The target was a DUF3768 domain-containing protein from Sphingomonadaceae.

Target sequence: MSHRLRLYSRKGNTMQNAPDRAAHIERIAALNDTLRANITKPTGLDRIVMTAGIAGGIGDVTTWSGWRKRAELLRTVRDFDAFSPDSPERDFGRFEWQEAVCYFKIDYYDPSLEWGSANPADPAVTARVLTIMWAYEY

Starting minibinder sequence: MLRLYYDPDTGYYHAEWDEDNSPEGDLDPSIPIFAAQAVEVAPGRYRVMIMSDDGIDYEATARLSRDEDGRPSLVVSDVRLVENPE

Structure prediction before any mutation:
């Protein structure tokens, strides 16, 4: 299940109709696409995080095996395009890596990483955190 | 010329081609680089691993240098396609 979709306005009333809501959702989704496109060098406040379980699956990144596993994982997430219609923000994906099921999900925080973002469609006030995890860690 | 720059936020390197668009060994500047890593194997000498955007692996060597702006960088050489990655 994707992270909840929240259409924040200043006081909850600026999204008056379906086309405005759809445009807002697509702005969020495009920013999420950009984070994945820049997965090896996130811009601004954004970051990529891996669980300890994923780090264990990668192993020693100073070896060819570990480095390649990490590079292939990141490339798989960057190229992911099998989004469910139930995730219109493209903030959650299910994929296979090392013959096991993984997820990635994108969460939206304020710049201090303490609270949720005031407006996920505004990168100036949002730190996007993409987390990669084994399916059993979700 | 292909240079690697260390990114302290990620702990890995990103690659930049200088203005010269000449290929470096087996690697063509027209093919985007997805990921790069370098490991120091002797003072100032590095073993380099590169994956292209379409998932092809390369190995190379590099030496510590500075670019025209004085930024520390690794100058990559001897780039070869890897037939059998580990």
């Amino acid at each position: 299940m994707s992270h909840r979709l929240r259409l924040y306005s200043r006081k909850g009333n600026t999204m008056q109709n379906a086309p405005d809501r759809a445009a807002h959702i697509e702005r969020i989704a495009a920013l999420n696409d950009t984070l994945r496109a820049n997965i090896t060098k996130p811009t601004g406040l954004d970051r990529i995080v891996m669980t300890a379980g994923i780090a264990g699956g990668i192993g020693d990144v100073t070896t060819w095996s570990g480095w390649r596993k990490r590079a292939e994982l990141l490339r798989t997430v960057r190229d992911f395009d099998a989004f469910s219609p139930d995730s219109p923000e493209r903030d959650f994906g299910r994929f296979e890596w090392q013959e096991a099921v993984c997820y990635f999900k994108i969460d939206y925080y304020d710049p201090s990483l303490e609270w949720g973002s005031a407006n996920p469609a505004d990168p100036a006030v949002t730190a996007r955190v993409l987390t990669i995890m084994w399916a059993y860690e979700y | 010329m292909l240079r690697l720059y260390y990114d302290p936020d990620t702990g890995y390197y990103h690659a930049e081609w200088d203005e010269d668009n000449s290929p470096e060994g087996d690697l063509d500047p027209s093919i985007p680089i997805f990921a790069a890593q370098a490991v120091e194997v002797a003072p100032g000498r590095y073993r380099v691993m590169i994956m292209s955007d379409d998932g092809i692996d390369y190995e190379a060597t590099a030496r510590l240098s500075r670019d025209e702006d004085g930024r520390p960088s690794l100058v990559v050489s001897d780039v070869r396609l890897v037939e059998n990655p580990e």

All structures and binding effects described here were computed, and none was measured.

## Trial 1: F34Q, I50W, M51K

Binder Phe34 lay against target Ile39, Thr40, Ala71, Leu74, Arg75 and Arg78. Ile50 grazed target Trp67, and Met51 met Trp67 and Ala71. With F34Q, I50W and M51K in place, the binder was predicted to fall far short of the reference (the best design so far, here the starting one). No reliable pose emerged. Losing two hydrophobic contact residues or crowding the fold with tryptophan could each have contributed.

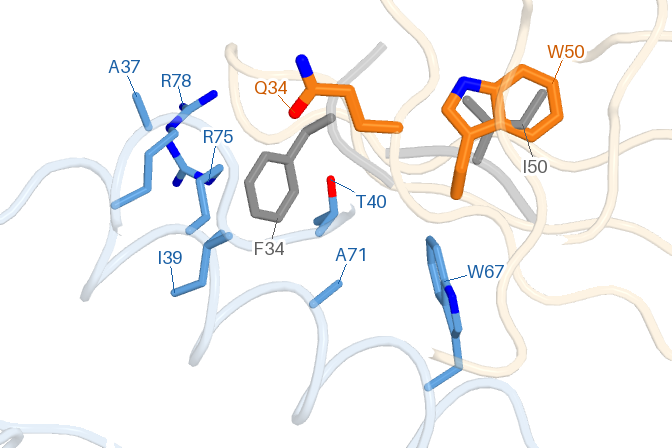
F34Q and I50W overlaid on the reference pose near target Ile39, Trp67 and Arg75, with old side chains gray, new ones orange and target residues blue. In every panel, a dashed line is a polar contact in that particular model; a bond that most other predictions lack is treated as absent in the text.

## Trial 2: V48F

V48F enlarged a residue in binder strand 4 that only brushed target Trp64. Predicted binding strength was lower than for the reference. Phe48 made no lasting target contact, and binder Tyr12, His14 and Arg47 lost their packing, suggesting that its bulk disturbed the sheet.

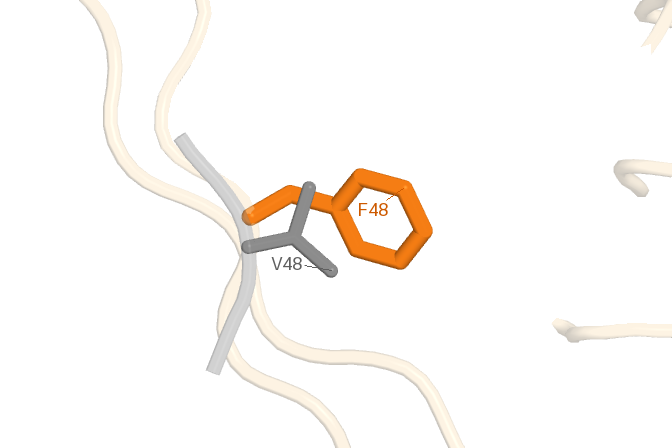
V48F, with no target residue near enough to draw.

## Trial 3: A36Y, M49R, V82A

Binder Ala36 skimmed target Trp67, Met49 rested on Trp64 and Trp67, and Val82 met Trp64. With A36Y, M49R and V82A installed, the design was expected to be an inferior binder. These contacts persisted, and Arg49 hydrogen-bonded to the backbone of target Thr62, but binder Arg47 left Trp64. A charge may suit the tryptophans less than methionine does, although no mutation was tested separately.

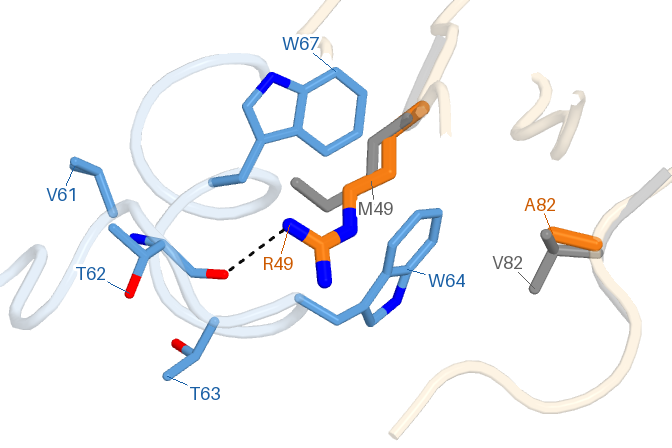
M49R and V82A beside target Thr62, Trp64 and Trp67.

## Trial 4: F34Y

F34Y added a hydroxyl to the binder's strand 3 ring, lodged between the target's Ile39 loop and Leu74 helix. The predicted effect on affinity was strongly detrimental. Tyr34 hydrogen-bonded to the backbone of target Ala71 and Arg75 but lost Ile39. Those bonds probably did not repay burying a polar group in a snug pocket.

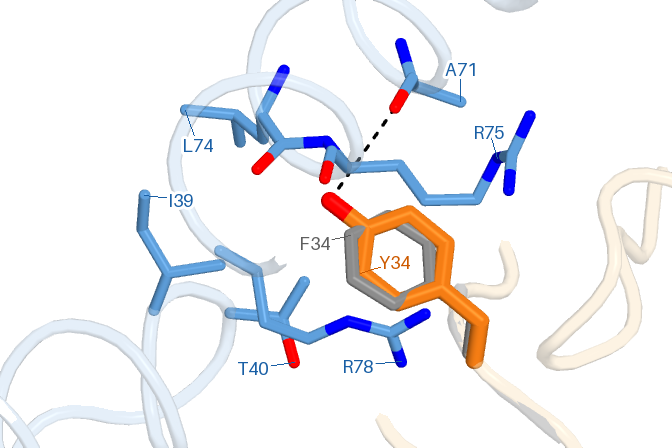
F34Y among target Ile39, Ala71, Leu74 and Arg75.

## Trial 5: E59I

Glu59, in binder strand 5, leaned on target Trp64. Under E59I, computed affinity hardly moved, and the reference was retained. Ile59 only grazed Trp64, so the original contact probably contributed little.

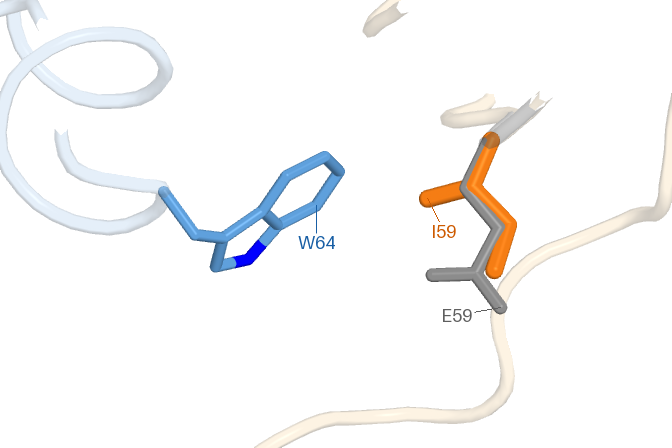
E59I beside target Trp64.

## Trial 6: G55Q

Gly55, in binder strand 5, lightly touched target Arg68 and Arg75. The predicted effect of G55Q on binding was strongly negative. Gln55 pressed against Arg75, while binder Met51 left target Trp67 and binder Asp53 lost its backbone hydrogen bond to Arg78. Glycine may have allowed a close approach that a side chain obstructed.

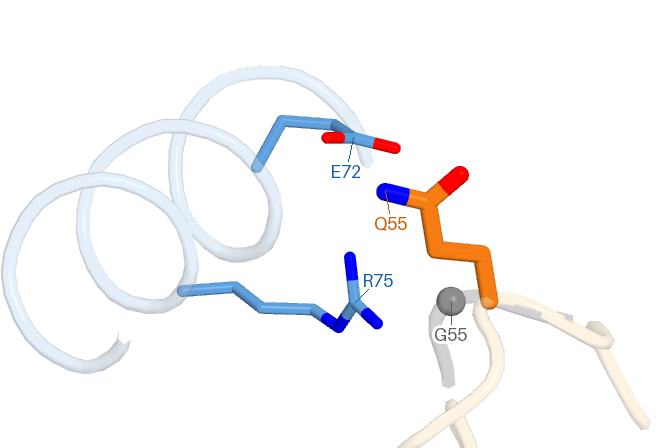
G55Q near target Glu72 and Arg75.

## Trial 7: Q37I

Gln37, in binder strand 3, rested on target Trp67. With Q37I in place, the modelled binder underperformed the reference. Ile37 still met Trp67, so the contacts offered no clear explanation; a branched, nonpolar side chain may fit poorly here.

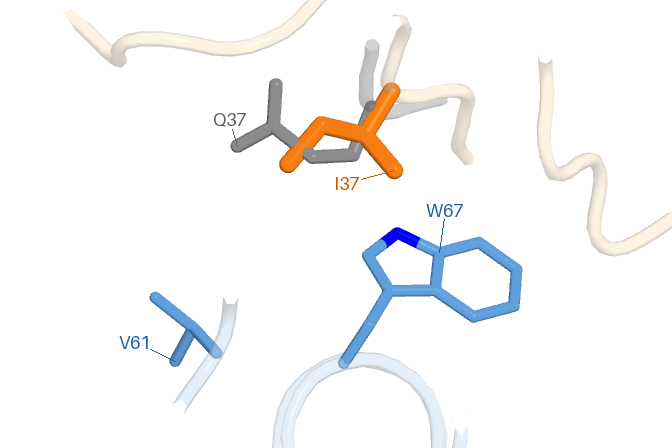
Q37I near target Val61 and Trp67.

## Trial 8: D53R

Asp53, in a binder loop, held target Arg78 through a salt bridge and a backbone hydrogen bond. Predicted binding strength for D53R was far below that of the reference. The backbone bond survived, but two positive charges now lay together, probably turning attraction into repulsion.

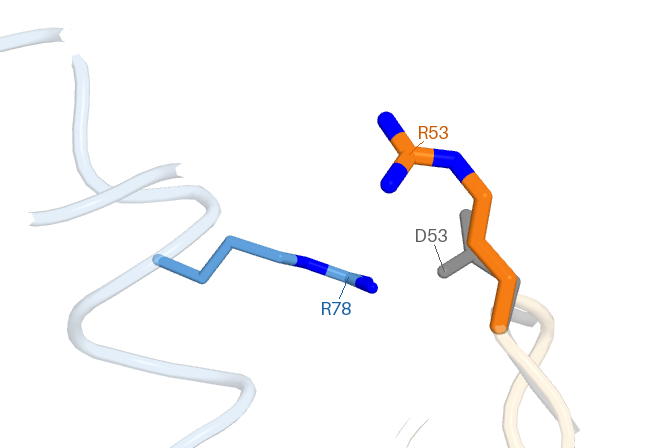
D53R beside target Arg78.

## Trial 9: E86R

The binder's terminal Glu86 had no consistent target contact. With E86R installed, the design was predicted to be an equivalent binder, and the mutation was not kept. Arg86 merely brushed target Ser65, apparently too peripheral for its charge to matter.

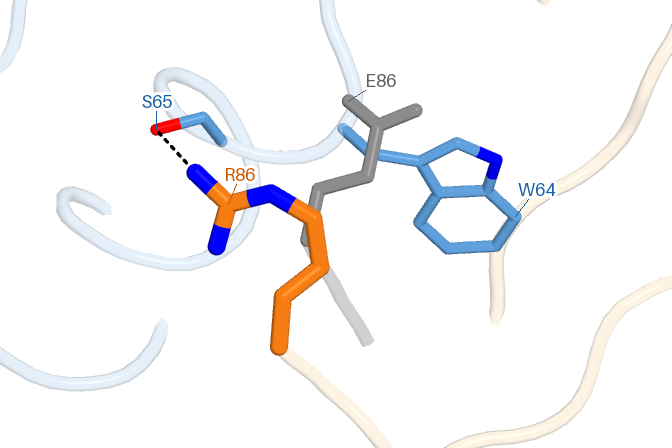
E86R near target Trp64 and Ser65.

## Trial 10: R47E

R47E reversed a charge in binder strand 4 that lay against target Trp64. Essentially no effect on affinity was expected, and the reference stood. Glu47 made no stable target contact, suggesting that the arginine's packing was dispensable.

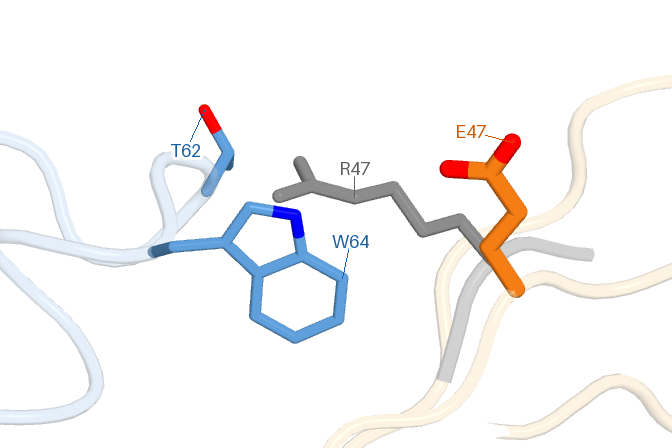
R47E near target Thr62 and Trp64.

## Trial 11: Q37P, M49F, A60G

Binder Gln37 met target Trp67, Met49 met Trp64 and Trp67, and Ala60 had no regular partner. Under Q37P, M49F and A60G, predicted affinity dropped sharply. The complex could not be modelled reliably. Proline and glycine both tend to destabilize strands, but the three effects were inseparable here.

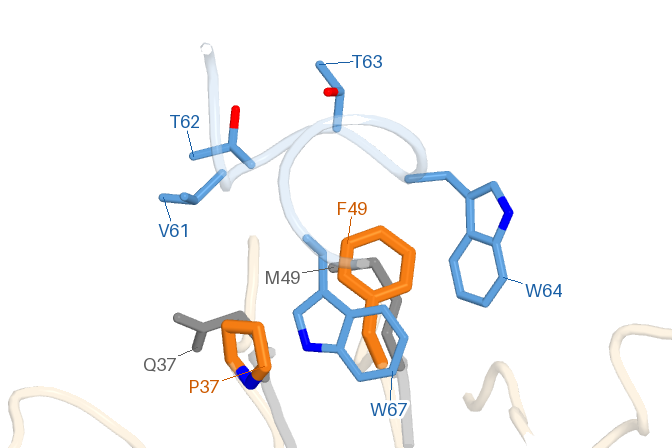
M49F and Q37P near target Val61, Trp64 and Trp67.

## Trial 12: Q37P

Q37P alone replaced the binder glutamine that touched target Trp67. Its computed effect on binding was strongly negative, again without a trustworthy pose. Proline lacks a backbone amide hydrogen and probably disrupted strand 3. It could have accounted for the previous result, leaving M49F and A60G unjudged.

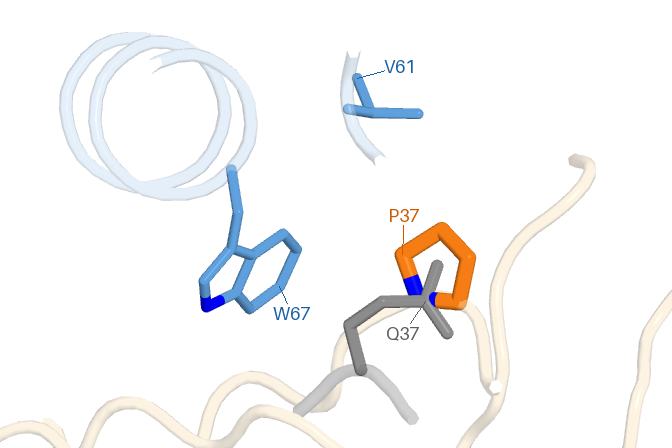
Q37P near target Val61 and Trp67.

## Trial 13: D57N

Asp57, in binder strand 5, formed a salt bridge with target Arg68. With D57N in place, the binder was predicted to outbind the reference, and it became the new reference. Asn57 stayed against Arg68 without the bridge. Near the target's tryptophans, a neutral amide may have been cheaper to desolvate than a carboxylate.

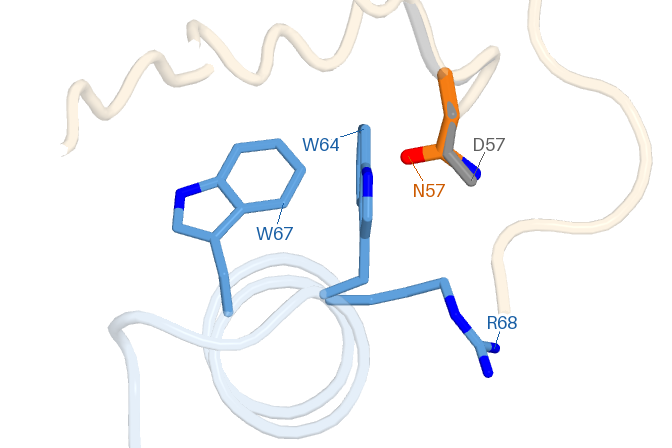
D57N among target Trp64, Trp67 and Arg68.

## Trial 14: Y12E, Q37N, D54E

Binder Tyr12, in strand 2, hydrogen-bonded to target Arg70, while Gln37 met Trp67 and Asp54 grazed Arg75. Predicted binding strength with Y12E, Q37N and D54E was higher than for the reference, and all three were carried forward. Glu12 formed a salt bridge with Arg70, Asn37 kept Trp67 and hydrogen-bonded to the backbone of target Val61, and Glu54 still grazed Arg75. Binder Asn57 now met target Trp64. Either new polar interaction could have helped, but neither was isolated.

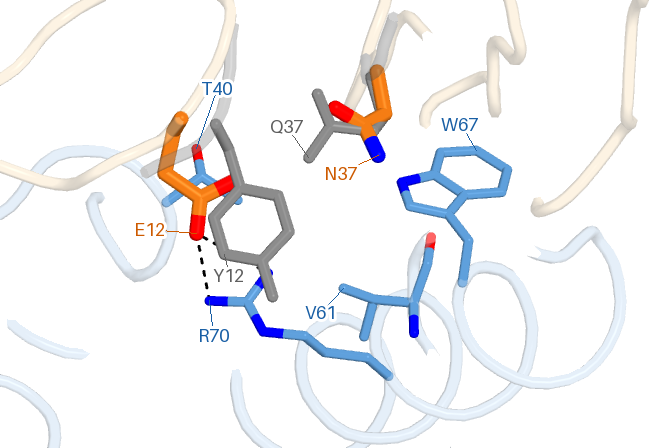
Y12E and Q37N with target Val61, Trp67 and Arg70.

## Trial 15: N57Y

Binder Asn57 rested on target Trp64. With N57Y installed, the design was predicted to be a superior binder and became the reference. Tyr57 spanned target Trp64, Trp67, Arg68 and Glu72, hydrogen-bonding to the last. Binder Met51 shifted from Trp67 to Arg75, and binder Glu54 gained a backbone hydrogen bond to Arg75. The ring probably filled space along the helix that asparagine left open.

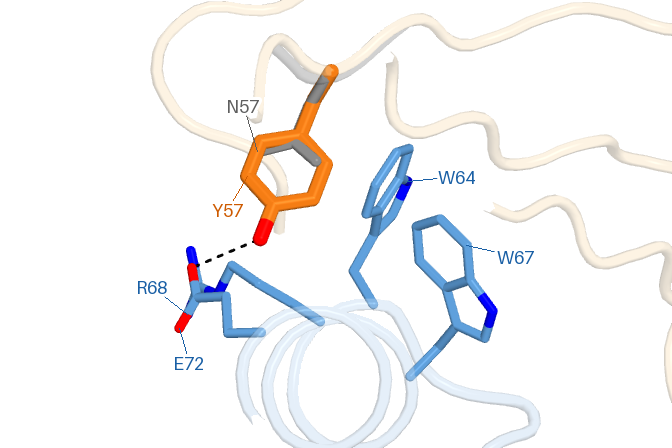
N57Y among target Trp64, Trp67, Arg68 and Glu72.

## Trial 16: T10E, E12Y, Y57D

Binder Thr10 touched target Pro42, Glu12 paired with Arg70, and Tyr57 lay along the target helix. The expected effect of T10E, E12Y and Y57D on affinity was severely detrimental. Glu10 lost contact, Tyr12 turned to target Thr40, and Asp57 regained the Arg68 salt bridge but gave up Trp67 and Glu72. Trials 13 and 15 implicated Y57D, although the other mutations may have added to the loss.

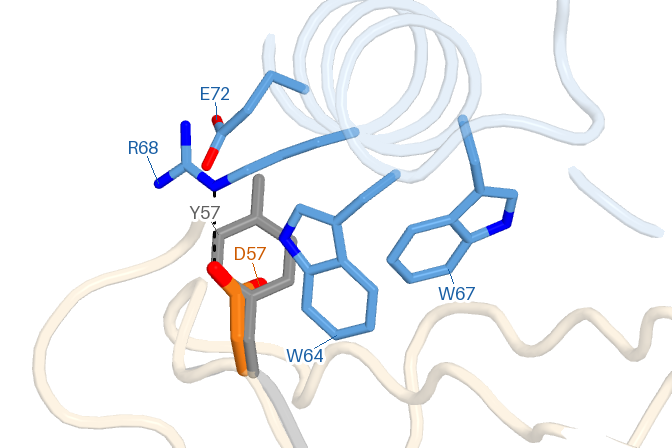
Y57D among target Trp64, Trp67, Arg68 and Glu72.

## Trial 17: Y57I

Y57I removed the binder ring covering target Trp64, Trp67, Arg68 and Glu72. Under this mutation, predicted affinity moved downward. Ile57 retained only the tryptophans, suggesting that hydrophobicity alone could not replace tyrosine's reach and hydrogen bond.

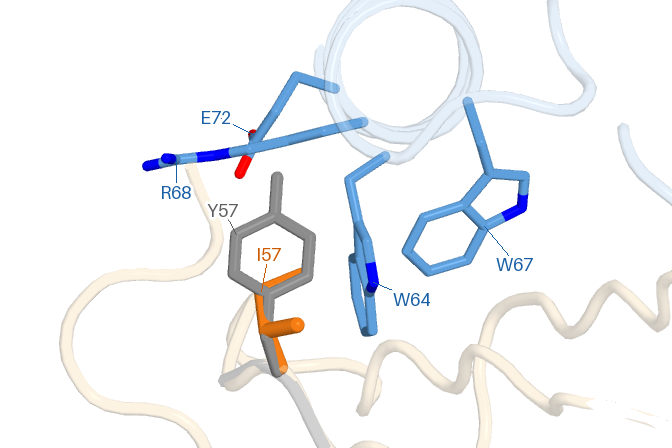
Y57I near target Trp64, Trp67, Arg68 and Glu72.

## Trial 18: A35M, S52T, E54D

Binder Ala35 skimmed target Trp67 and Ala71, Ser52 brushed Arg75, and Glu54 made a backbone hydrogen bond to Arg75. The predicted effect of A35M, S52T and E54D on binding was neutral, and none was kept. Met35 reached target Thr40, Ala71 and Leu74, while the other two positions held their contacts. The contacts did not explain why extra packing brought no net gain.

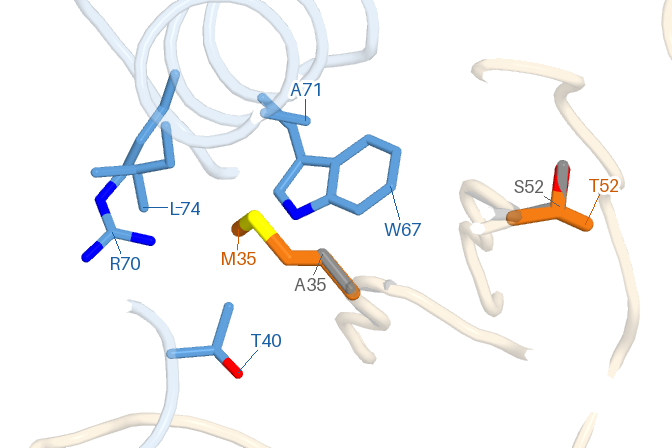
A35M and S52T with target Thr40, Ala71 and Leu74.

## Trial 19: N37I, D53Y, E86F

Binder Asn37 engaged target Val61 and Trp67, Asp53 held Arg75 and Arg78, and Glu86 grazed Trp64. With N37I, D53Y and E86F in place, the binder was predicted to underperform the reference greatly. No dependable pose was obtained. Trials 7 and 8 pointed to the loss of the Asn37 amide and the Asp53 charge as plausible causes.

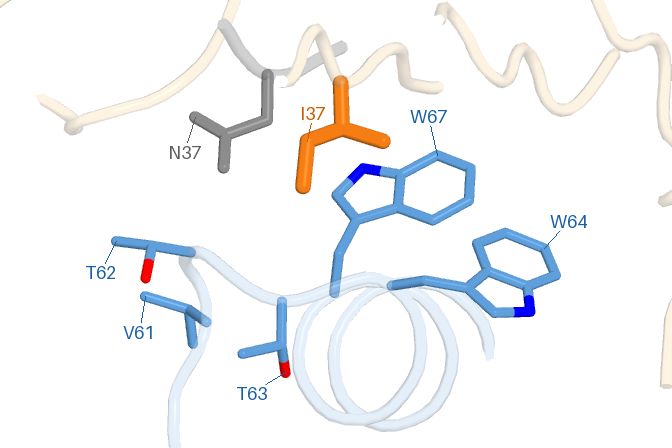
N37I near target Val61, Trp64 and Trp67.

## The final design

The best design came from trial 15. It carried Y12E, Q37N, D54E and D57Y relative to the start and was predicted to bind far better.

Final sequence: MLRLYYDPDTGEYHAEWDEDNSPEGDLDPSIPIFAANAVEVAPGRYRVMIMSDEGIYYEATARLSRDEDGRPSLVVSDVRLVENPE

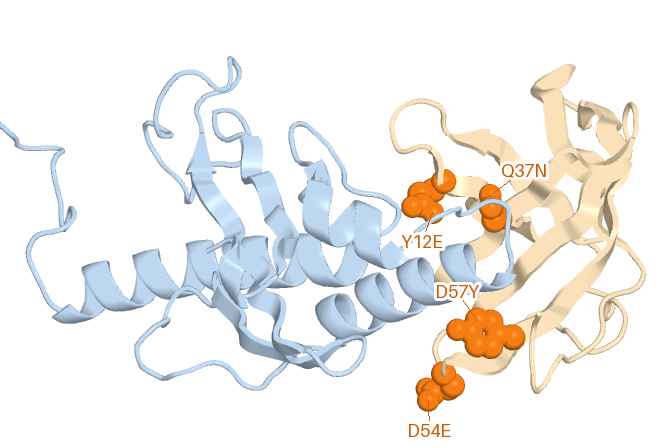
The final complex, with the target pale blue, the binder pale orange and side chains differing from the start as orange spheres.

The predictions favored a binder with two aromatic anchors: phenylalanine at position 34, between target Ile39 and Leu74, and tyrosine at 57, across target Trp64, Trp67, Arg68 and Glu72. Aspartate at 53 suited target Arg78, and glycine at 55 apparently left room for a close fit. Methionines at 49 and 51 supplied hydrophobic packing, though neither was varied alone. Glutamate at 12, facing target Arg70, and asparagine at 37, facing the target's Val61 backbone, were favored as part of one combination.

The predictions disfavored a ring hydroxyl at binder position 34, proline or isoleucine at 37, phenylalanine at 48, positive charge at 53 and glutamine at 55. Aspartate was a poorer choice at 57 despite its salt bridge. Positions 47, 59 and 86 tolerated the single mutations tried.